Engineer: A phenylalanine, wedged between another phenylalanine and a glycine, marks an unusually aromatic loop in our target, the UPF0102 protein HUU47_08950 from Bacteroidota. The binder is a nanobody, numbered sequentially rather than by an antibody scheme.

The target, possibly one domain of the protein: MTEKSITGKKGEEAAVEYLIKKGYQIISTNKRFGKAEIDIIAKKDTEIVFVEVKTRTSDFFGFPEEFVTDKKIEMMSKAAEQFIEQNSSFTEIRFDIISVIFKNDKYQITHIEDAFTP

The starting nanobody: QVQLQQSGGGLVQAGGSLRLSCAASGRPLDIAAVGWFRQAPGKEREFVGGIILLLNKITYADSVRGRFTISRDDAKATVYLQMNSLKPEDTAVYYCATSTRASRIESPGPYDIWGQGTQVTVSS

Analyst: That residue is the target's Phe61. Every structure and outcome here is computed, with no experiment to confirm it.

Engineer: Judge the P28T mutant, in CDR1: does predicted binding drop?

Analyst: No, it holds steady. With proline or threonine, the nanobody has no reliable placement on the target, so there are no contacts to interpret. The starting design remains our template, the best so far.

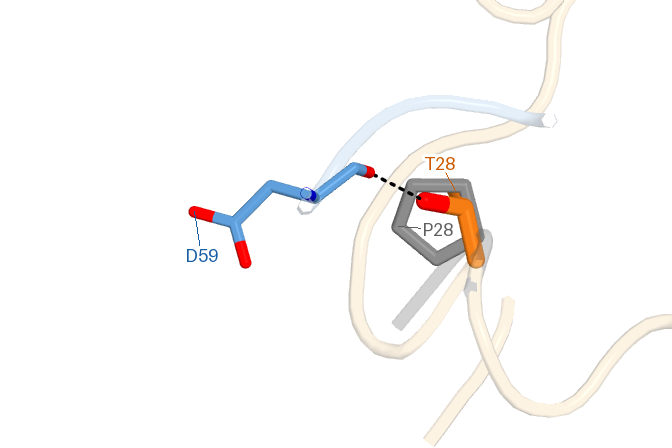
P28T near target Asp59, with the old binder overlaid on the new pose; old side chains are gray, new ones orange and target residues blue. Here and below, any dashes link polar atoms that lie close in one sampled model; some don't hold up in repeat predictions, and the text doesn't count them.

Engineer: Claim: L53M, in CDR2, makes a better binder than the template. Agree?

Analyst: Disagree; it's predicted to be about equal. Methionine is a more flexible hydrophobe than leucine, but the placement stays uncertain.

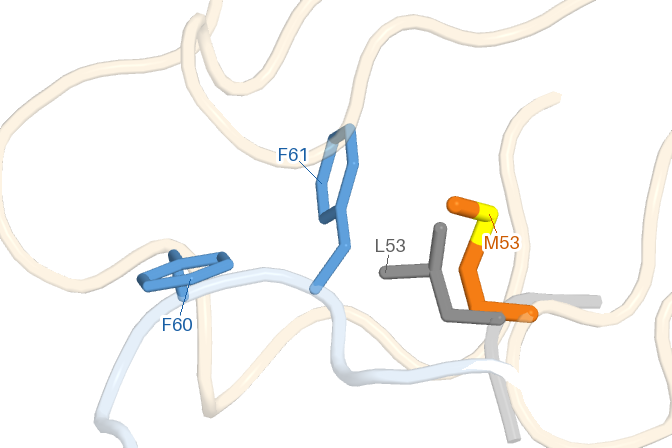
L53M with target Phe60 and Phe61.

Engineer: Do I52L and L53V together leave binding intact?

Analyst: Yes, the prediction is essentially untouched. Reshuffling these aliphatic CDR2 side chains still yields no settled complex, and the template stands.

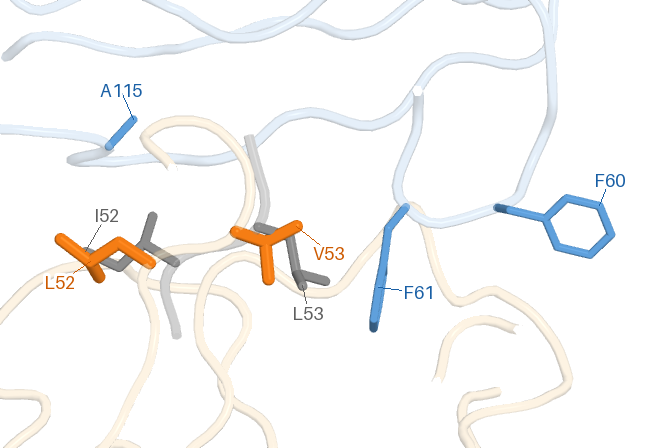
I52L and L53V with target Phe60, Phe61 and Ala115.

Engineer: What's the binding verdict on L54Y, also in CDR2?

Analyst: Favorable: stronger predicted binding, and this becomes the template. The nanobody now takes a defined position. Tyr54 lies against the target's Phe63, Ile97, Ile112 and Ala115, hydrogen-bonds to the Ala115 backbone, and pairs its own backbone with target Val68. A large ring with a polar tip plausibly suits a hydrophobic patch edged by exposed backbone.

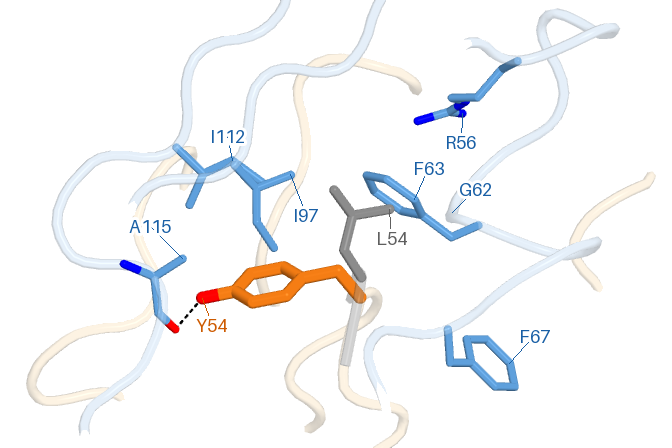
L54Y with target residues including Phe63, Ile97, Ile112 and Ala115.

Engineer: Should L29F with Y54L be considered a gain-of-binding mutant?

Analyst: No, it's neutral in the prediction, so neither substitution is kept. In CDR1, Leu29 touched target Asp59 and Ile101; Phe29 also reaches Arg56, Ser99, Val100 and Thr110. Leu54 retains the target's Ile97 and Ile112 but gives up Phe63 and Ala115. A gain may be offsetting a loss, though the pair can't establish that.

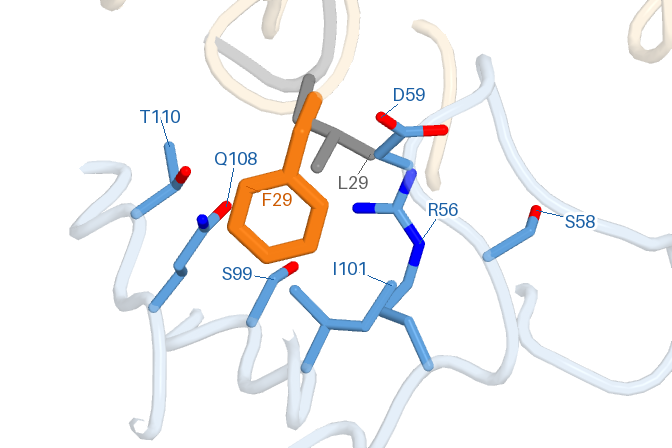
L29F with target residues including Arg56, Asp59, Ile101 and Thr110.

Engineer: Judge L29G: does predicted binding drop?

Analyst: No, it holds steady, and the template stays. Leucine's packing disappears, while the Gly29 backbone hydrogen-bonds to target Arg56 and Asp59, and binder Arg27 bonds to target Gln108. Either these polar contacts compensate or the leucine contributes little.

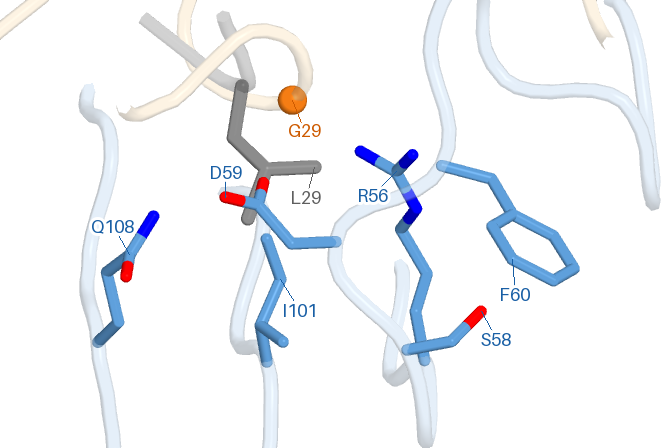
L29G with target residues including Arg56, Asp59 and Ile101.

Engineer: Claim: L29H with A102G, in CDR3, beats the template. Agree?

Analyst: Agree, it's predicted to bind better, and both substitutions carry forward. His29 touches target Asp59 and Ile101 just as leucine did, and neither Ala102 nor Gly102 holds a lasting contact. The contacts don't explain the gain, and this mutant can't apportion the credit.

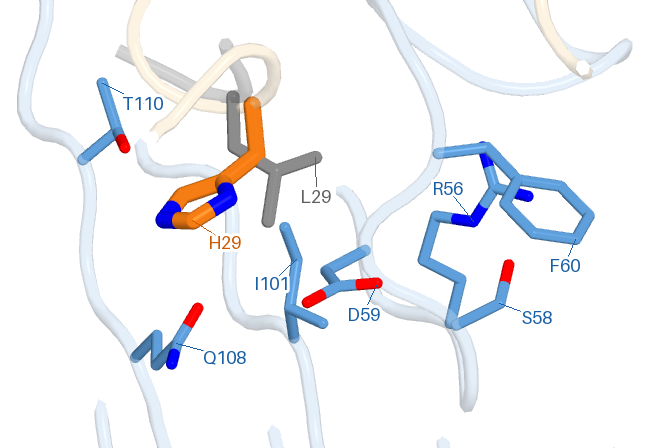
L29H with target residues including Asp59, Ile101 and Gln108.

Engineer: Do Y54S and N56D, both in CDR2, leave binding intact?

Analyst: No, they impair predicted binding and are discarded. Ser54 keeps the backbone pairing with target Val68 but loses all the ring's packing and the bond to Ala115. Asp56 rests against target Phe67, as Asn56 did. The emptied hydrophobic patch is the likelier cause, although the new charge could contribute.

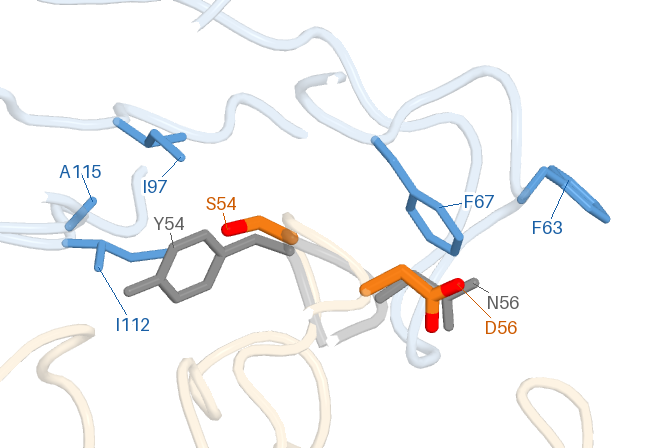
Y54S and N56D with target Phe63, Phe67, Ile97, Ile112 and Ala115.

Engineer: What's the verdict on Y54I?

Analyst: Indifferent: no real predicted change, so tyrosine stays. Ile54 loses the target's Phe63 and Ala115 but still covers Ile97 and Ile112, and now packs against Val68. Binder Arg101 also gains a salt bridge to target Glu113. In this template, hydrophobic bulk at position 54 seems to serve without a ring or hydroxyl.

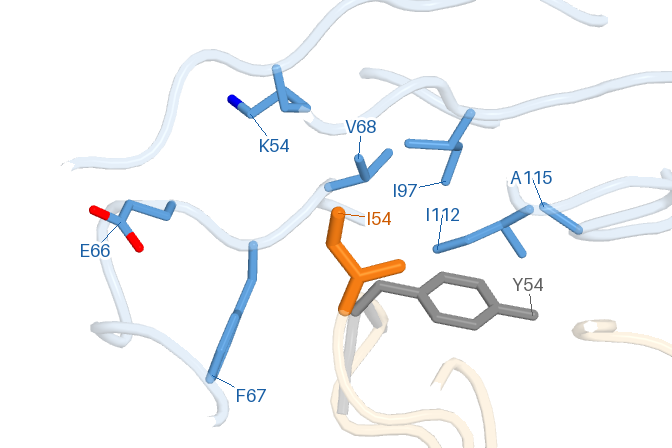
Y54I with target residues including Val68, Ile97 and Ile112.

Engineer: Should L53T count as a gain of binding?

Analyst: No, it's predicted to be neutral and isn't kept. Leu53 lies against target Phe61 and Gly62, whereas the shorter threonine reaches only Phe61. The binder's framework residues Asp74 and Ala77 also lose contacts with Phe61, at no evident cost.

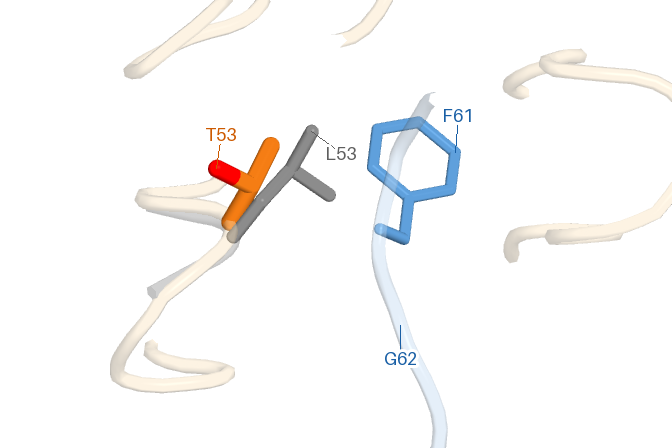
L53T with target Phe61 and Gly62.

Engineer: Judge L53I: does predicted binding drop?

Analyst: No, it holds steady, and leucine stays. Isoleucine, branched near the backbone like threonine, also keeps target Phe61 and loses Gly62. That Gly62 contact appears dispensable.

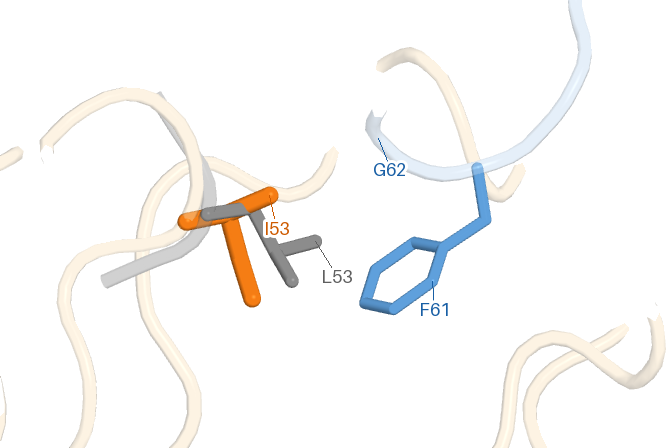
L53I with target Phe61 and Gly62.

Engineer: Claim: P28T, made on the present template, is a better binder. Agree?

Analyst: Agree, it's predicted to bind better and joins the template. Thr28 touches target Phe61, as proline did. Elsewhere, binder Leu53 gains target Phe63 and binder Arg72 bonds to the Gly62 backbone, while binder Asp74 loses its backbone pairing with Phe61. Removing proline's constraint may let the loops settle differently. The same substitution was neutral in the starting design, perhaps because there was no defined interface to refine.

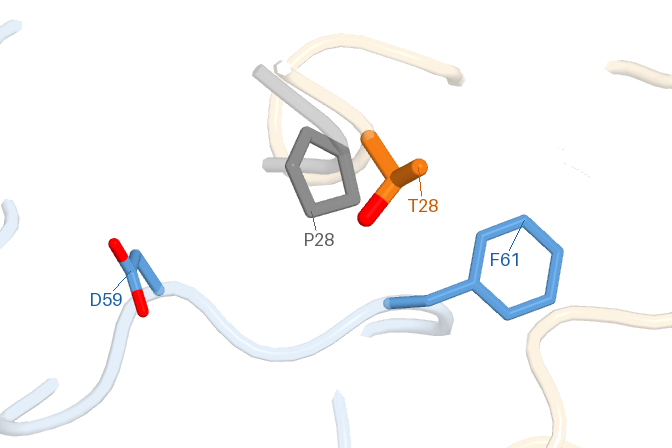
P28T with target Asp59 and Phe61.

Engineer: Does D30E, in CDR1, leave binding intact?

Analyst: Yes, it's essentially untouched in the prediction, and aspartate stays. Asp30 hydrogen-bonds to target Thr110, which the longer glutamate only grazes. That bond doesn't look decisive.

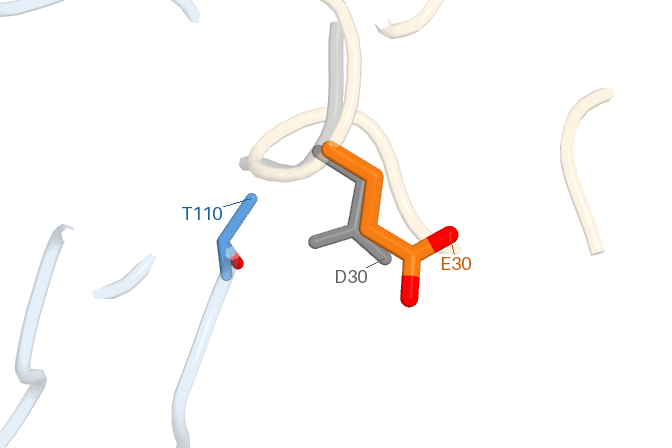
D30E with target Thr110.

Engineer: What's the verdict on R27Q, in the same loop?

Analyst: Indifferent: no real predicted change, and no new template. Arg27 only brushes target Gln108, and Gln27 has no persistent contact. The positive charge seems to add little at this margin of the interface.

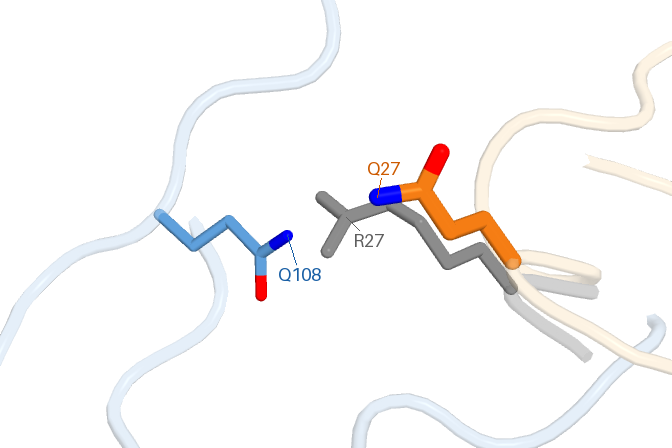
R27Q with target Gln108.

Engineer: Should A33V, also in CDR1, be considered a gain-of-binding mutant?

Analyst: Yes, it gains predicted binding and becomes the template. Neither alanine nor valine makes steady contact with the target, but binder Gly102 now forms a backbone-to-backbone hydrogen bond with target Glu113. I infer an indirect effect, with the bulkier valine perhaps helping to position CDR3.

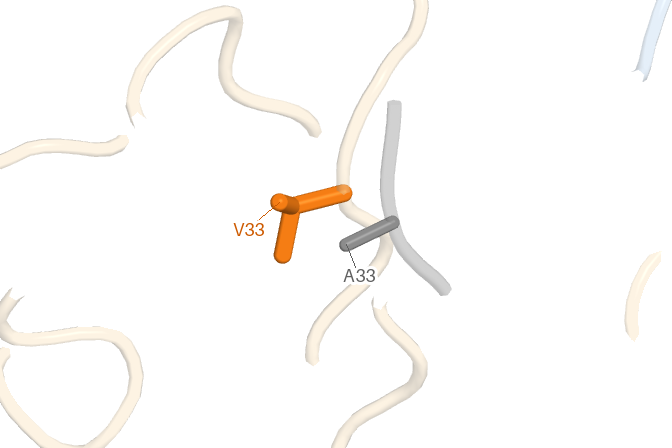
A33V, with no target residue near enough to draw.

Engineer: Judge G102S: does predicted binding drop?

Analyst: Yes, it drops sharply, so glycine stays. Ser102 bonds to the backbone of target Asp114 and Ala115, but the pairing with Glu113 is gone, as is binder Ser103's bond to Asp114. CDR3 may need glycine's small size or backbone freedom to lie correctly here, and the new bonds don't make up the difference.

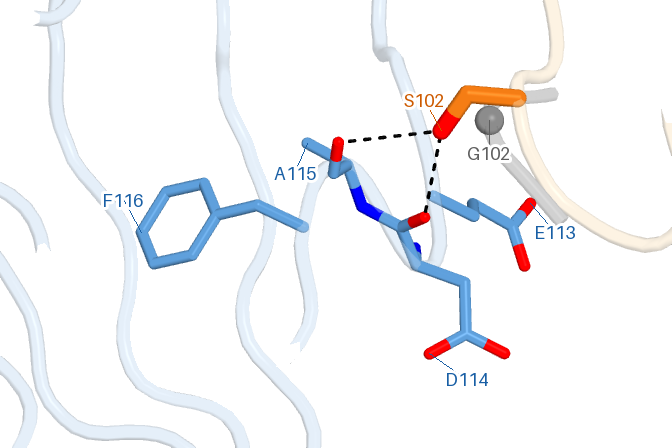
G102S with target Glu113, Asp114, Ala115 and Phe116.

Engineer: Claim: the reversion H29L improves on the template. Agree?

Analyst: Disagree; it's predicted to bind far worse, and histidine stays. Both residues touch target Asp59 and Ile101, but in this template His29 also hydrogen-bonds to Gln108, which leucine's side chain cannot do. The losses spread: binder Thr28 leaves Phe61, Tyr54 leaves Phe63, and Gly102 unpairs from Glu113. This isolates histidine's value in the current design, where it probably helps hold the whole binder in register.

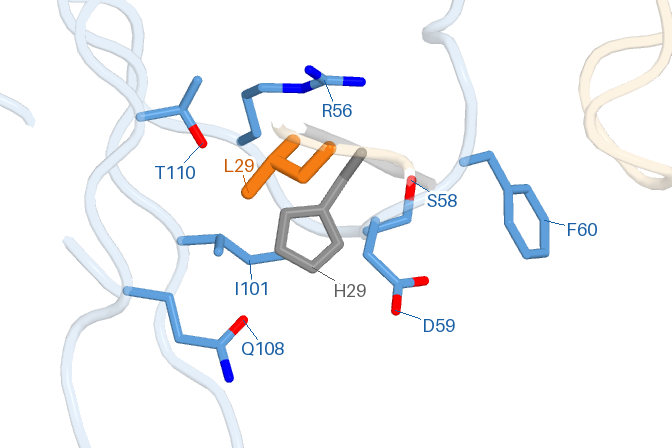
H29L with target residues including Asp59, Ile101 and Gln108.

Engineer: Does A32W, in CDR1, leave binding intact?

Analyst: No, it impairs predicted binding and isn't kept. Ala32 touches target Ile112, and tryptophan adds Phe63, Ile97, Ser99 and Thr110. Binder Tyr54 already uses Phe63, Ile97 and Ile112, so a second large ring may crowd that patch. More contact need not mean a better fit.

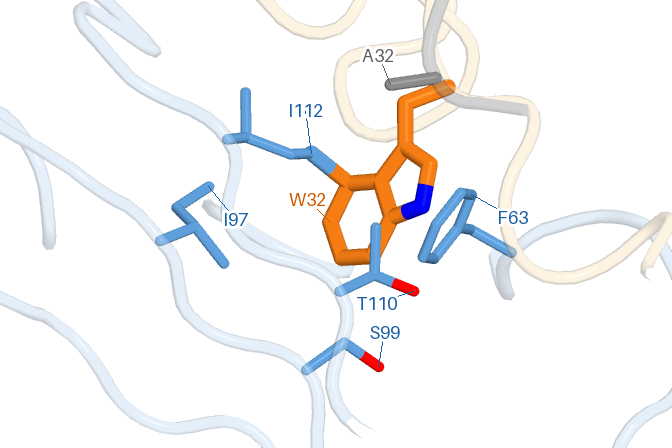
A32W with target Phe63, Ile97, Ser99, Thr110 and Ile112.

Engineer: Which design comes out best overall?

Analyst: The one carrying P28T, L29H, A33V, L54Y and A102G. Its predicted binding is far better than the start's, though the modelled interface is only moderately certain.

Its sequence: QVQLQQSGGGLVQAGGSLRLSCAASGRTHDIAVVGWFRQAPGKEREFVGGIILYLNKITYADSVRGRFTISRDDAKATVYLQMNSLKPEDTAVYYCATSTRGSRIESPGPYDIWGQGTQVTVSS

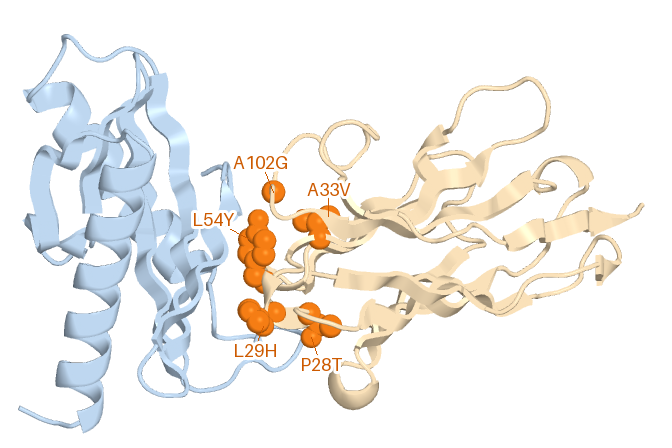
The final complex, with the target pale blue, the binder pale orange and side chains that differ from the start as orange spheres.

Engineer: What does this target want from a binder?

Analyst: The predictions favor a bulky hydrophobic residue at binder position 54, tyrosine or isoleucine, covering the target's Ile97 and Ile112. They favor histidine at 29, which can pack against Asp59 and Ile101 while bonding to Gln108. Glycine at 102 pairs with the Glu113 backbone, flanked by binder Arg101, which forms salt bridges to Glu113 and Asp114, and Ser103, which bonds to Asp114. Valine at 33 seems to support that arrangement indirectly.

Target Phe61 is surrounded by the binder's Thr28, Ile31, Leu53, Asp74 and Ala77. Threonine is preferred to proline at 28, while positions 27, 30 and 53 tolerate the substitutions tried. The predictions argue against serine at 102, leucine at 29, tryptophan at 32, and serine at 54 combined with aspartate at 56.